Fitting a minibinder to a greasy, positively charged site on the RNase P protein

A surface that mixes oily side chains with positive charges asks two things of a binder: it must cover the nonpolar groups while leaving the charged ones with either water or a polar partner. The ribonuclease P protein component of Psittacicella hinzii posed this problem, with phenylalanines, leucines and isoleucines sharing a site with lysines and an arginine.

The target sequence was: MILKSPLISFFFICYLSMLQDNKRYKFSKDFKLLQAQEFTNVFENKVWRYNSQICSFLIVKNDLNNPRIGFIISKKNIKQANKRNRIKRLLREYIRLNQHTLPNADLILIAKPLMAKSTNSEINQEITTFFQKLDISRLNTEKK

The starting design, a helical minibinder of 63 residues, was: DDELEKKYKNDVEPAMYFMDYLKDEGRDKMLERVYKGFYNILIKMGLYKSAEELKKRYEELMQ

Structure prediction before any mutation:
């Protein structure tokens, strides 16, 4: 669902800053955008969120011509590296097979502790459900 | 406020997982910045229980 949330906006600022080599926030003297209202005003795009018992997906429109995919899969939530890598592989594989329907957006999968015990079928069902509920027309608009 | 805390529960949880992830990656400077930013936002929103839980998680990670 589309949410206006200072917490989620700040989350994306930090995550995108971590991913980009040459971002415009790199040389900011201080991070004065830490107040909730200032972060909301800086990012006018709404964050789409899908939330389940095993994971969350966060997605926001980007200014690129391609999707970007990120993962927040902590060792605390999923101890075994092979299980963490399996989750990444399942999402990447789904995206590769469905590439023509993907929006130009930044997508983050956030694993919850229960995901450690999830089967491939359960994880694939969550991925499928997320993309079925996603309003691609709002995220893939090029007019702006 | 218990209703306010319930309303934003699903927004706070990702912050906790992000901090865990940053610690895994050895990004202690980034972790500190992210923690302080989330904490300040939670206080300004009046989400004091969530702010205390976040602080507790951060202290645990930095032990």
């Amino acid at each position: 669902m589309i949410l206006k949330s200072p917490l989620i906006s700040f989350f994306f600022i930090c995550y995108l800053s971590m991913l980009q080599d040459n971002k415009r926030y790199k040389f900011s003297k201080d991070f004065k955008l830490l107040q909730a209202q200032e972060f909301t005003n800086v990012f006018e795009n709404k964050v789409w969120r899908y939330n389940s018992q095993i994971c969350s997906f966060l997605i926001v429109k980007n200014d690129l011509n391609n999707p970007r995919i990120g993962f927040i899969i902590s060792k605390k939530n999923i101890k075994q590296a092979n299980k963490r890598n399996r989750i990444k592989r399942l999402l990447r594989e789904y995206i590769r097979l469905n590439q023509h329907t993907l929006p130009n957006a930044d997508l983050i999968l956030i694993a919850k502790p229960l995901m450690a015990k999830s089967t491939n079928s359960e994880i694939n069902q969550e991925i499928t459900t997320f993309f079925q509920k996603l309003d691609i027309s709002r995220l893939n608009t090029e007019k702006k | 406020d218990d209703e306010l805390e319930k309303k934003y529960k699903n927004d706070v949880e990702p912050a906790m997982y992000f901090m865990d992830y940053l610690k895994d990656e050895g990004r202690d400077k980034m972790l500190e910045r992210v923690y302080k930013g989330f904490y300040n936002i939670l206080i300004k929103m009046g989400l004091y229980k969530s702010a205390e839980e976040l602080k507790k998680r951060y202290e645990e990670l930095m032990q």

All structures here were modeled, and every statement about binding is a prediction drawn from those models rather than a measurement. Each mutant was built on the working design, meaning the best one up to that point, and compared with it.

The first mutant, N10D+D11I+R57K, was predicted to bind more weakly than the start. On binder helix 1, D11 had hydrogen-bonded to target S5 and formed a salt bridge with target R49, whereas isoleucine made only nonpolar contacts. The new D10 took over the salt bridge but lost a hydrogen bond to target N51, and K57 on helix 3 still held a positive charge near target K76. The lost hydrogen bonds may have mattered, though no substitution was tested alone.

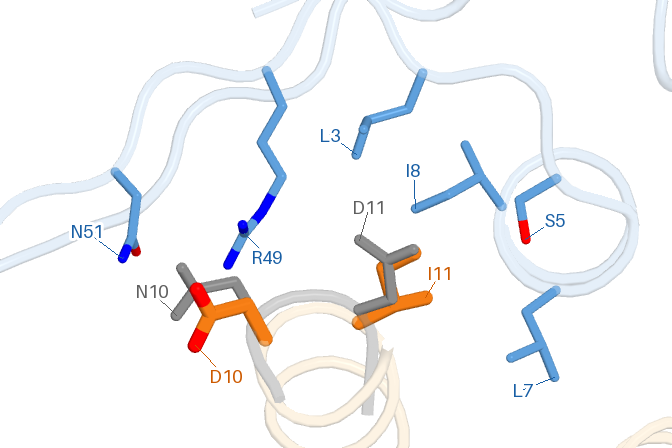
D11I and N10D, with old side chains in gray, new ones in orange, and target residues including S5, L7, R49 and N51 in blue. These views use one predicted model apiece and draw its polar contacts as dashes; the text counts only contacts that most of the models share.

A15M, also on helix 1, gave a predicted gain and became the working design. Alanine had only grazed target F11, while methionine reached target L7, which binder F38 stopped contacting. The longer, flexible side chain probably filled space that a methyl group left open.

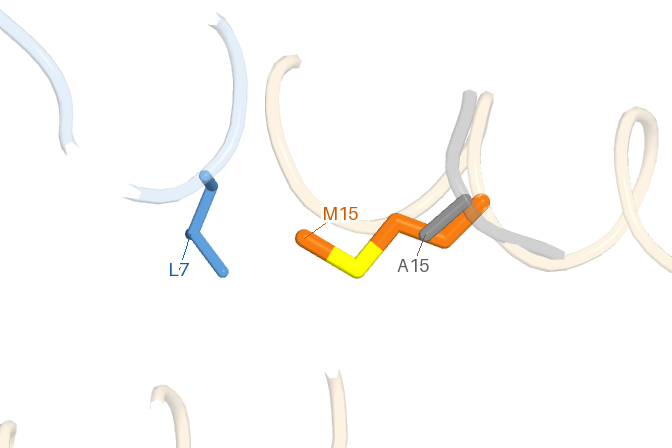
A15M beside target L7.

With F18R, predicted binding was far weaker. Binder F18 had projected from helix 1 into a cluster of target F11, C14, Y15 and I72, and the mutant could not be placed reliably on the target. Burying a charge among such neighbors would likely be costly.

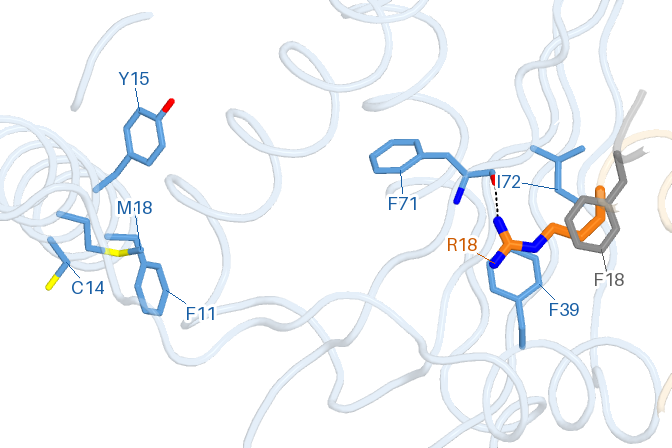
F18R with target residues including F11, C14, Y15 and I72.

M15F underperformed in silico, so methionine stayed. The ring lay against target F10 and F11 instead of L7, while binder F38 regained target L7 and lost F11. A rigid ring may have shared this space less comfortably than a flexible chain.

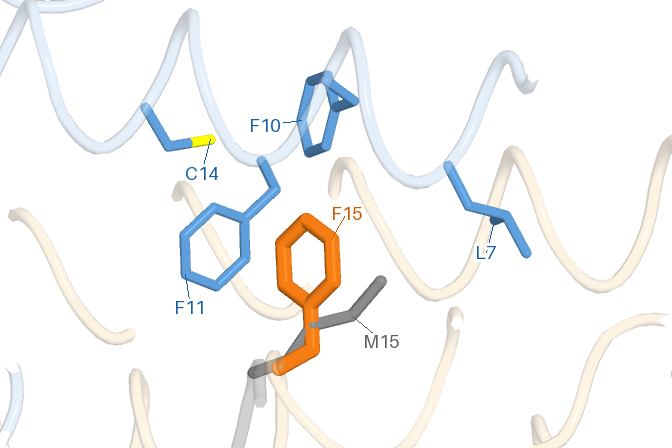
M15F among target L7, F10, F11 and C14.

Y17G left predicted binding about the same and was not kept. The helix 1 tyrosine had rested against target N77, I110, K112 and P113, whereas glycine only skimmed target I72 and S74. The binder also adopted a different pose, so the tie need not mean that the ring was idle in the original one.

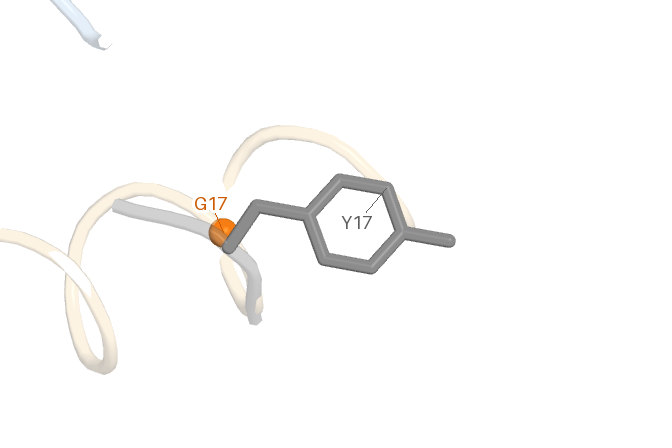
Y17G, with the old binder laid onto the new pose.

Y21R was predicted to destabilize the complex. Arginine at this helix 1 position kept the tyrosine's contact with target I72 and added a hydrogen bond to the backbone of target F71, but lost target M18. The new bond apparently did not repay the exchange of a ring for a charge.

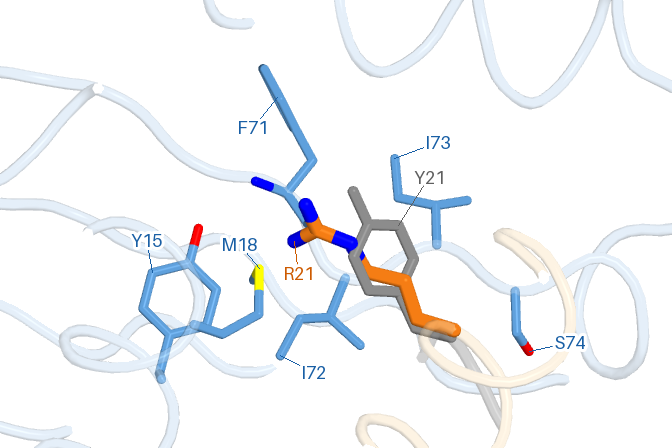
Y21R with target residues including M18, F71 and I72.

N10R brought a predicted loss. Asparagine had touched target N51 and made a backbone hydrogen bond to target R49, and arginine retained only the N51 contact. Although binder I41 gained target A36, the missing bond and a positive charge near R49 plausibly counted for more.

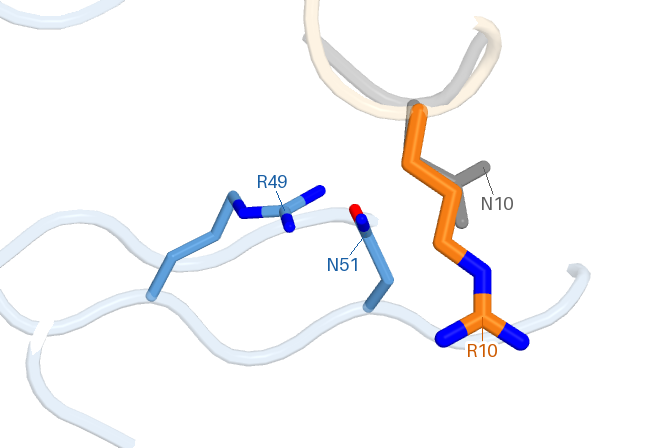
N10R beside target R49 and N51.

L47W, in a binder loop, was predicted to bind more weakly. Leucine had scarcely reached target L7, and tryptophan made fuller contact with it, so the contacts do not explain the result.

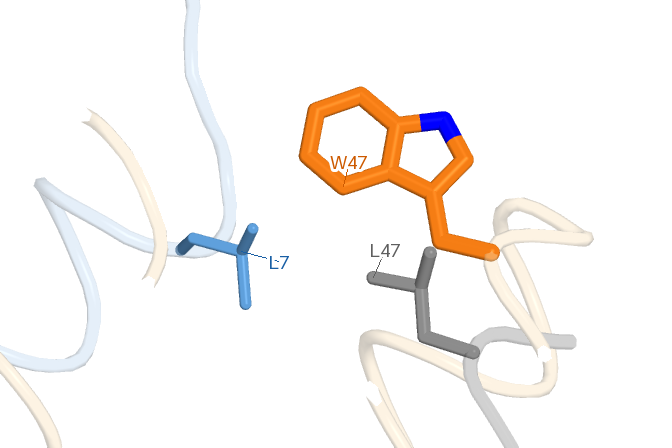
L47W beside target L7.

L47E, at the same position, also underperformed in silico. Glutamate found no lasting partner on the target, and binder D11 lost its hydrogen bond to target S5 and its contacts with L7 and I8. The loop leucine may have helped indirectly, by supporting the binder's shape, and it remained in place.

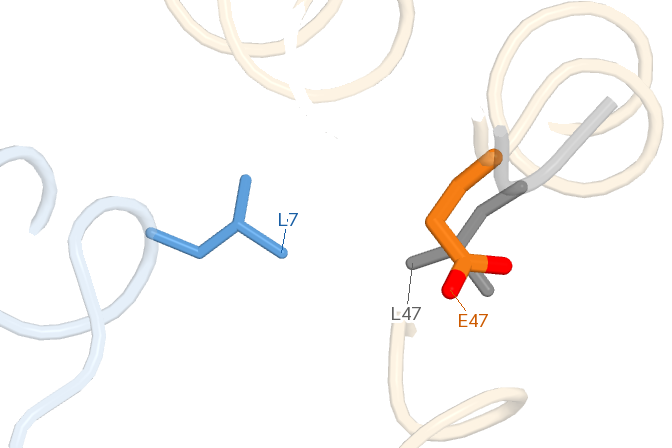
L47E beside target L7.

I41L, on helix 2, was predicted to bind more tightly and was carried forward alongside A15M. Leucine preserved the isoleucine's contacts with target L7 and F10 and also reached target F39. Since these side chains are isomers, the benefit probably came from shape, with the branch sitting one carbon farther from the backbone.

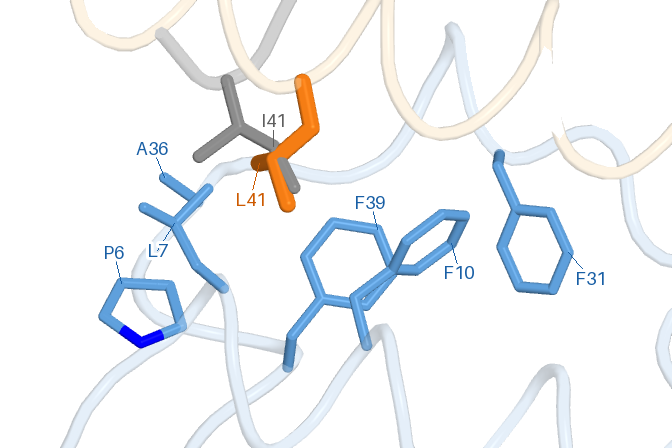
I41L with target residues including L7, F10 and F39.

D20S+Y21F+V34F was predicted to stabilize the complex, and all three substitutions entered the working design. On helix 2, F34 kept the valine's contact with target C14 and added target F10. On helix 1, F21 held target I72 but let go of M18, while S20, like the aspartate, hardly met target S74 and K76. Binder M15 also shifted from target L7 to F11. The added aromatic contact is an appealing explanation, but this mutant alone could not assign the credit.

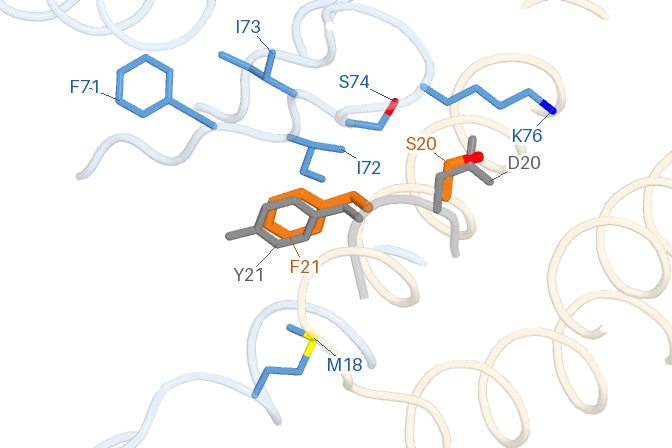
Y21F and D20S with target residues including M18, I72, S74 and K76.

Predicted binding was weaker for S20D+F34V+L41Q. The restored binder D20 touched target K76, but V34 lost target F10 and only brushed C14. Binder Q41 kept target F10 while giving up L7, A36 and F39. Thinner nonpolar coverage by helix 2 was a likely cause, though the individual effects were not separated.

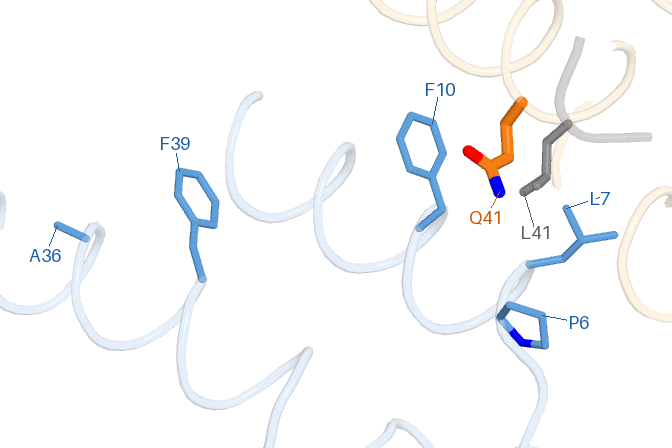
L41Q among target P6, L7, F10, A36 and F39.

F18M produced a large predicted loss. The binder's methionine still met target F11 and C14 and picked up Y15, but it no longer reached the target's M18 or I72. Being hydrophobic was seemingly not enough here, and the breadth of the ring may have been needed to span the cluster.

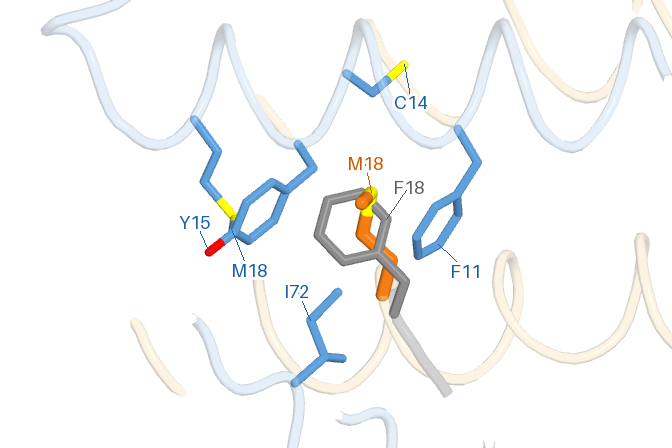
F18M among target F11, C14, Y15, M18 and I72.

F34L was predicted to bind far more weakly. Leucine retained target C14 but lost F10, and on helix 1 the binder's N10, D11 and P14 lost packing against target N51, R49 and S56, respectively. This single substitution supported a real role for the ring at position 34. Size alone seems an incomplete explanation, since the earlier mutant carrying the smaller valine had suffered less.

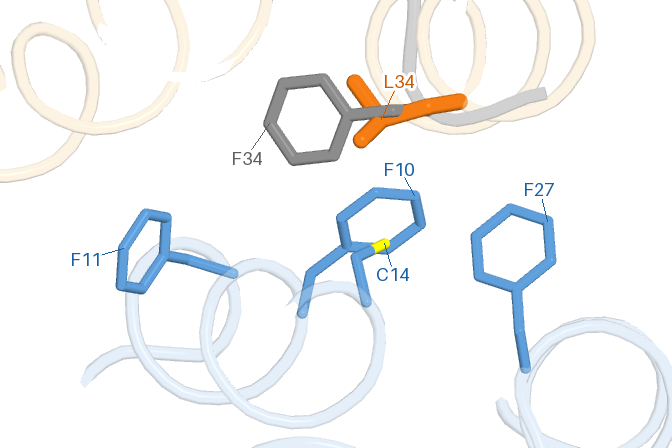
F34L among target F10, F11, C14 and F27.

F18Y greatly underperformed in silico. It added only a hydroxyl to the ring that had sat among target F11, C14, M18 and I72, yet no dependable bound arrangement emerged. The cluster may have offered neither room nor a hydrogen-bond partner for that group.

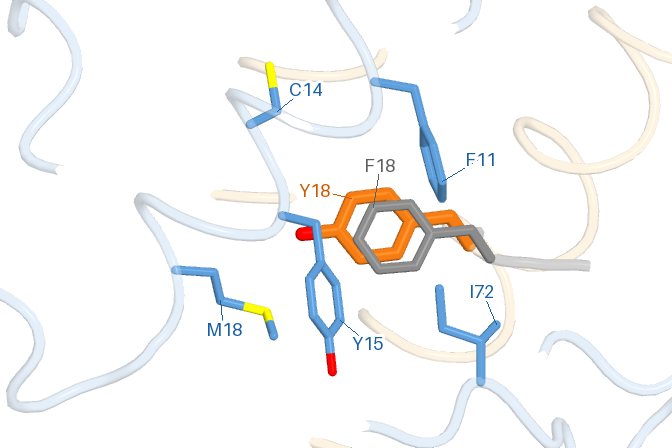
F18Y among target F11, C14, Y15, M18 and I72.

Y17L+F18L+F38N was predicted to destabilize the complex severely. It removed the binder rings facing target I110 and P113 (Y17), target F11 and I72 (F18), and target L7 and F10 (F38, on helix 2). The resulting pose was too uncertain to interpret. The outcome fit the sensitivity of position 18, although the other substitutions could have contributed.

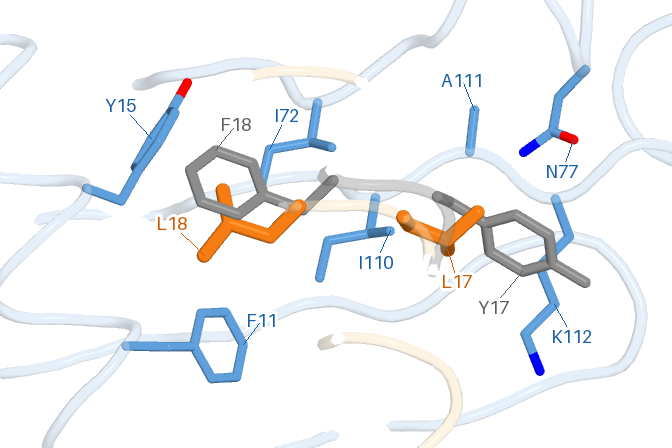
Y17L and F18L with target residues including F11, I72, I110 and K112.

K44L led to weaker predicted binding. From helix 2, the lysine had hydrogen-bonded to the backbone of target K32, L33 and L34, whereas leucine made only glancing contact with target L34. Backbone carbonyls accept hydrogen bonds that a leucine side chain cannot donate, which probably explains why lysine suited this spot even on a positively charged target.

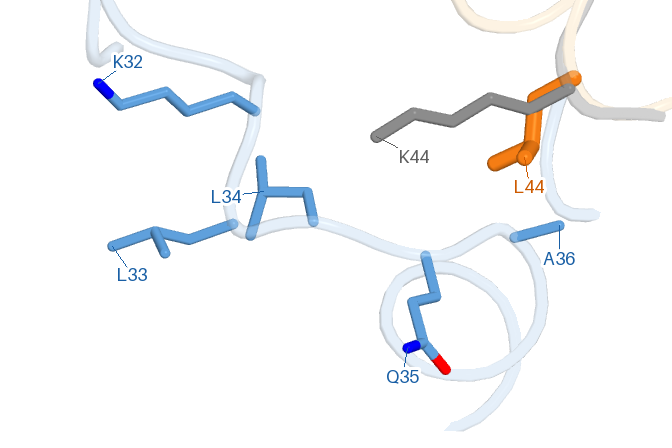
K44L with target residues including K32, L33 and L34.

For D11Y+F21Q+L22V, the predicted loss was large. These helix 1 substitutions removed the carboxylate that paired with target R49, the ring against target I72 and the leucine against target M18. The mutant had no trustworthy placement, leaving its new contacts and each substitution's share of the loss unknown.

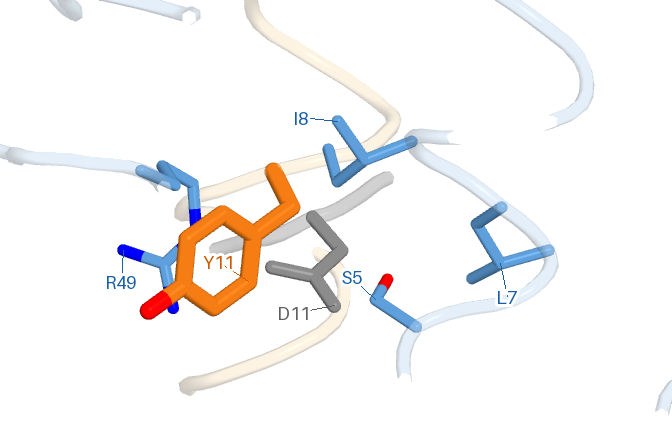
D11Y, laid onto the earlier design's pose, with target S5, L7, I8 and R49.

The best design overall was A15M+D20S+Y21F+V34F+I41L. It had a confidently modeled interface and was predicted to bind far more tightly than the start.

Its sequence was: DDELEKKYKNDVEPMMYFMSFLKDEGRDKMLERFYKGFYNLLIKMGLYKSAEELKKRYEELMQ

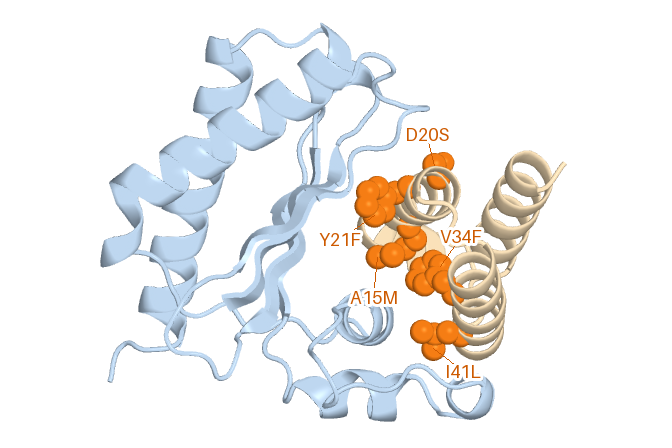
The final complex, with the target in pale blue, the binder in pale orange and side chains that differ from the start as orange spheres.

Taken together, the predictions favored closely fitted nonpolar side chains on helices 1 and 2. The clearest preferences were phenylalanine at binder position 18, against target F11, C14, M18 and I72, and phenylalanine at 34, against target F10 and C14. Methionine was preferred at binder position 15 and leucine at 41, while an aromatic ring suited 21, beside target I72.

Around that core, the predictions favored keeping polar partners: binder K44 for the target backbone, N10 for target R49 and N51, and probably D11 for target S5 and R49, although D11 was only changed in combination. They argued against arginine at binder positions 10, 18 and 21, tryptophan or glutamate at 47, and even mild-looking replacements for the phenylalanines at 18 and 34.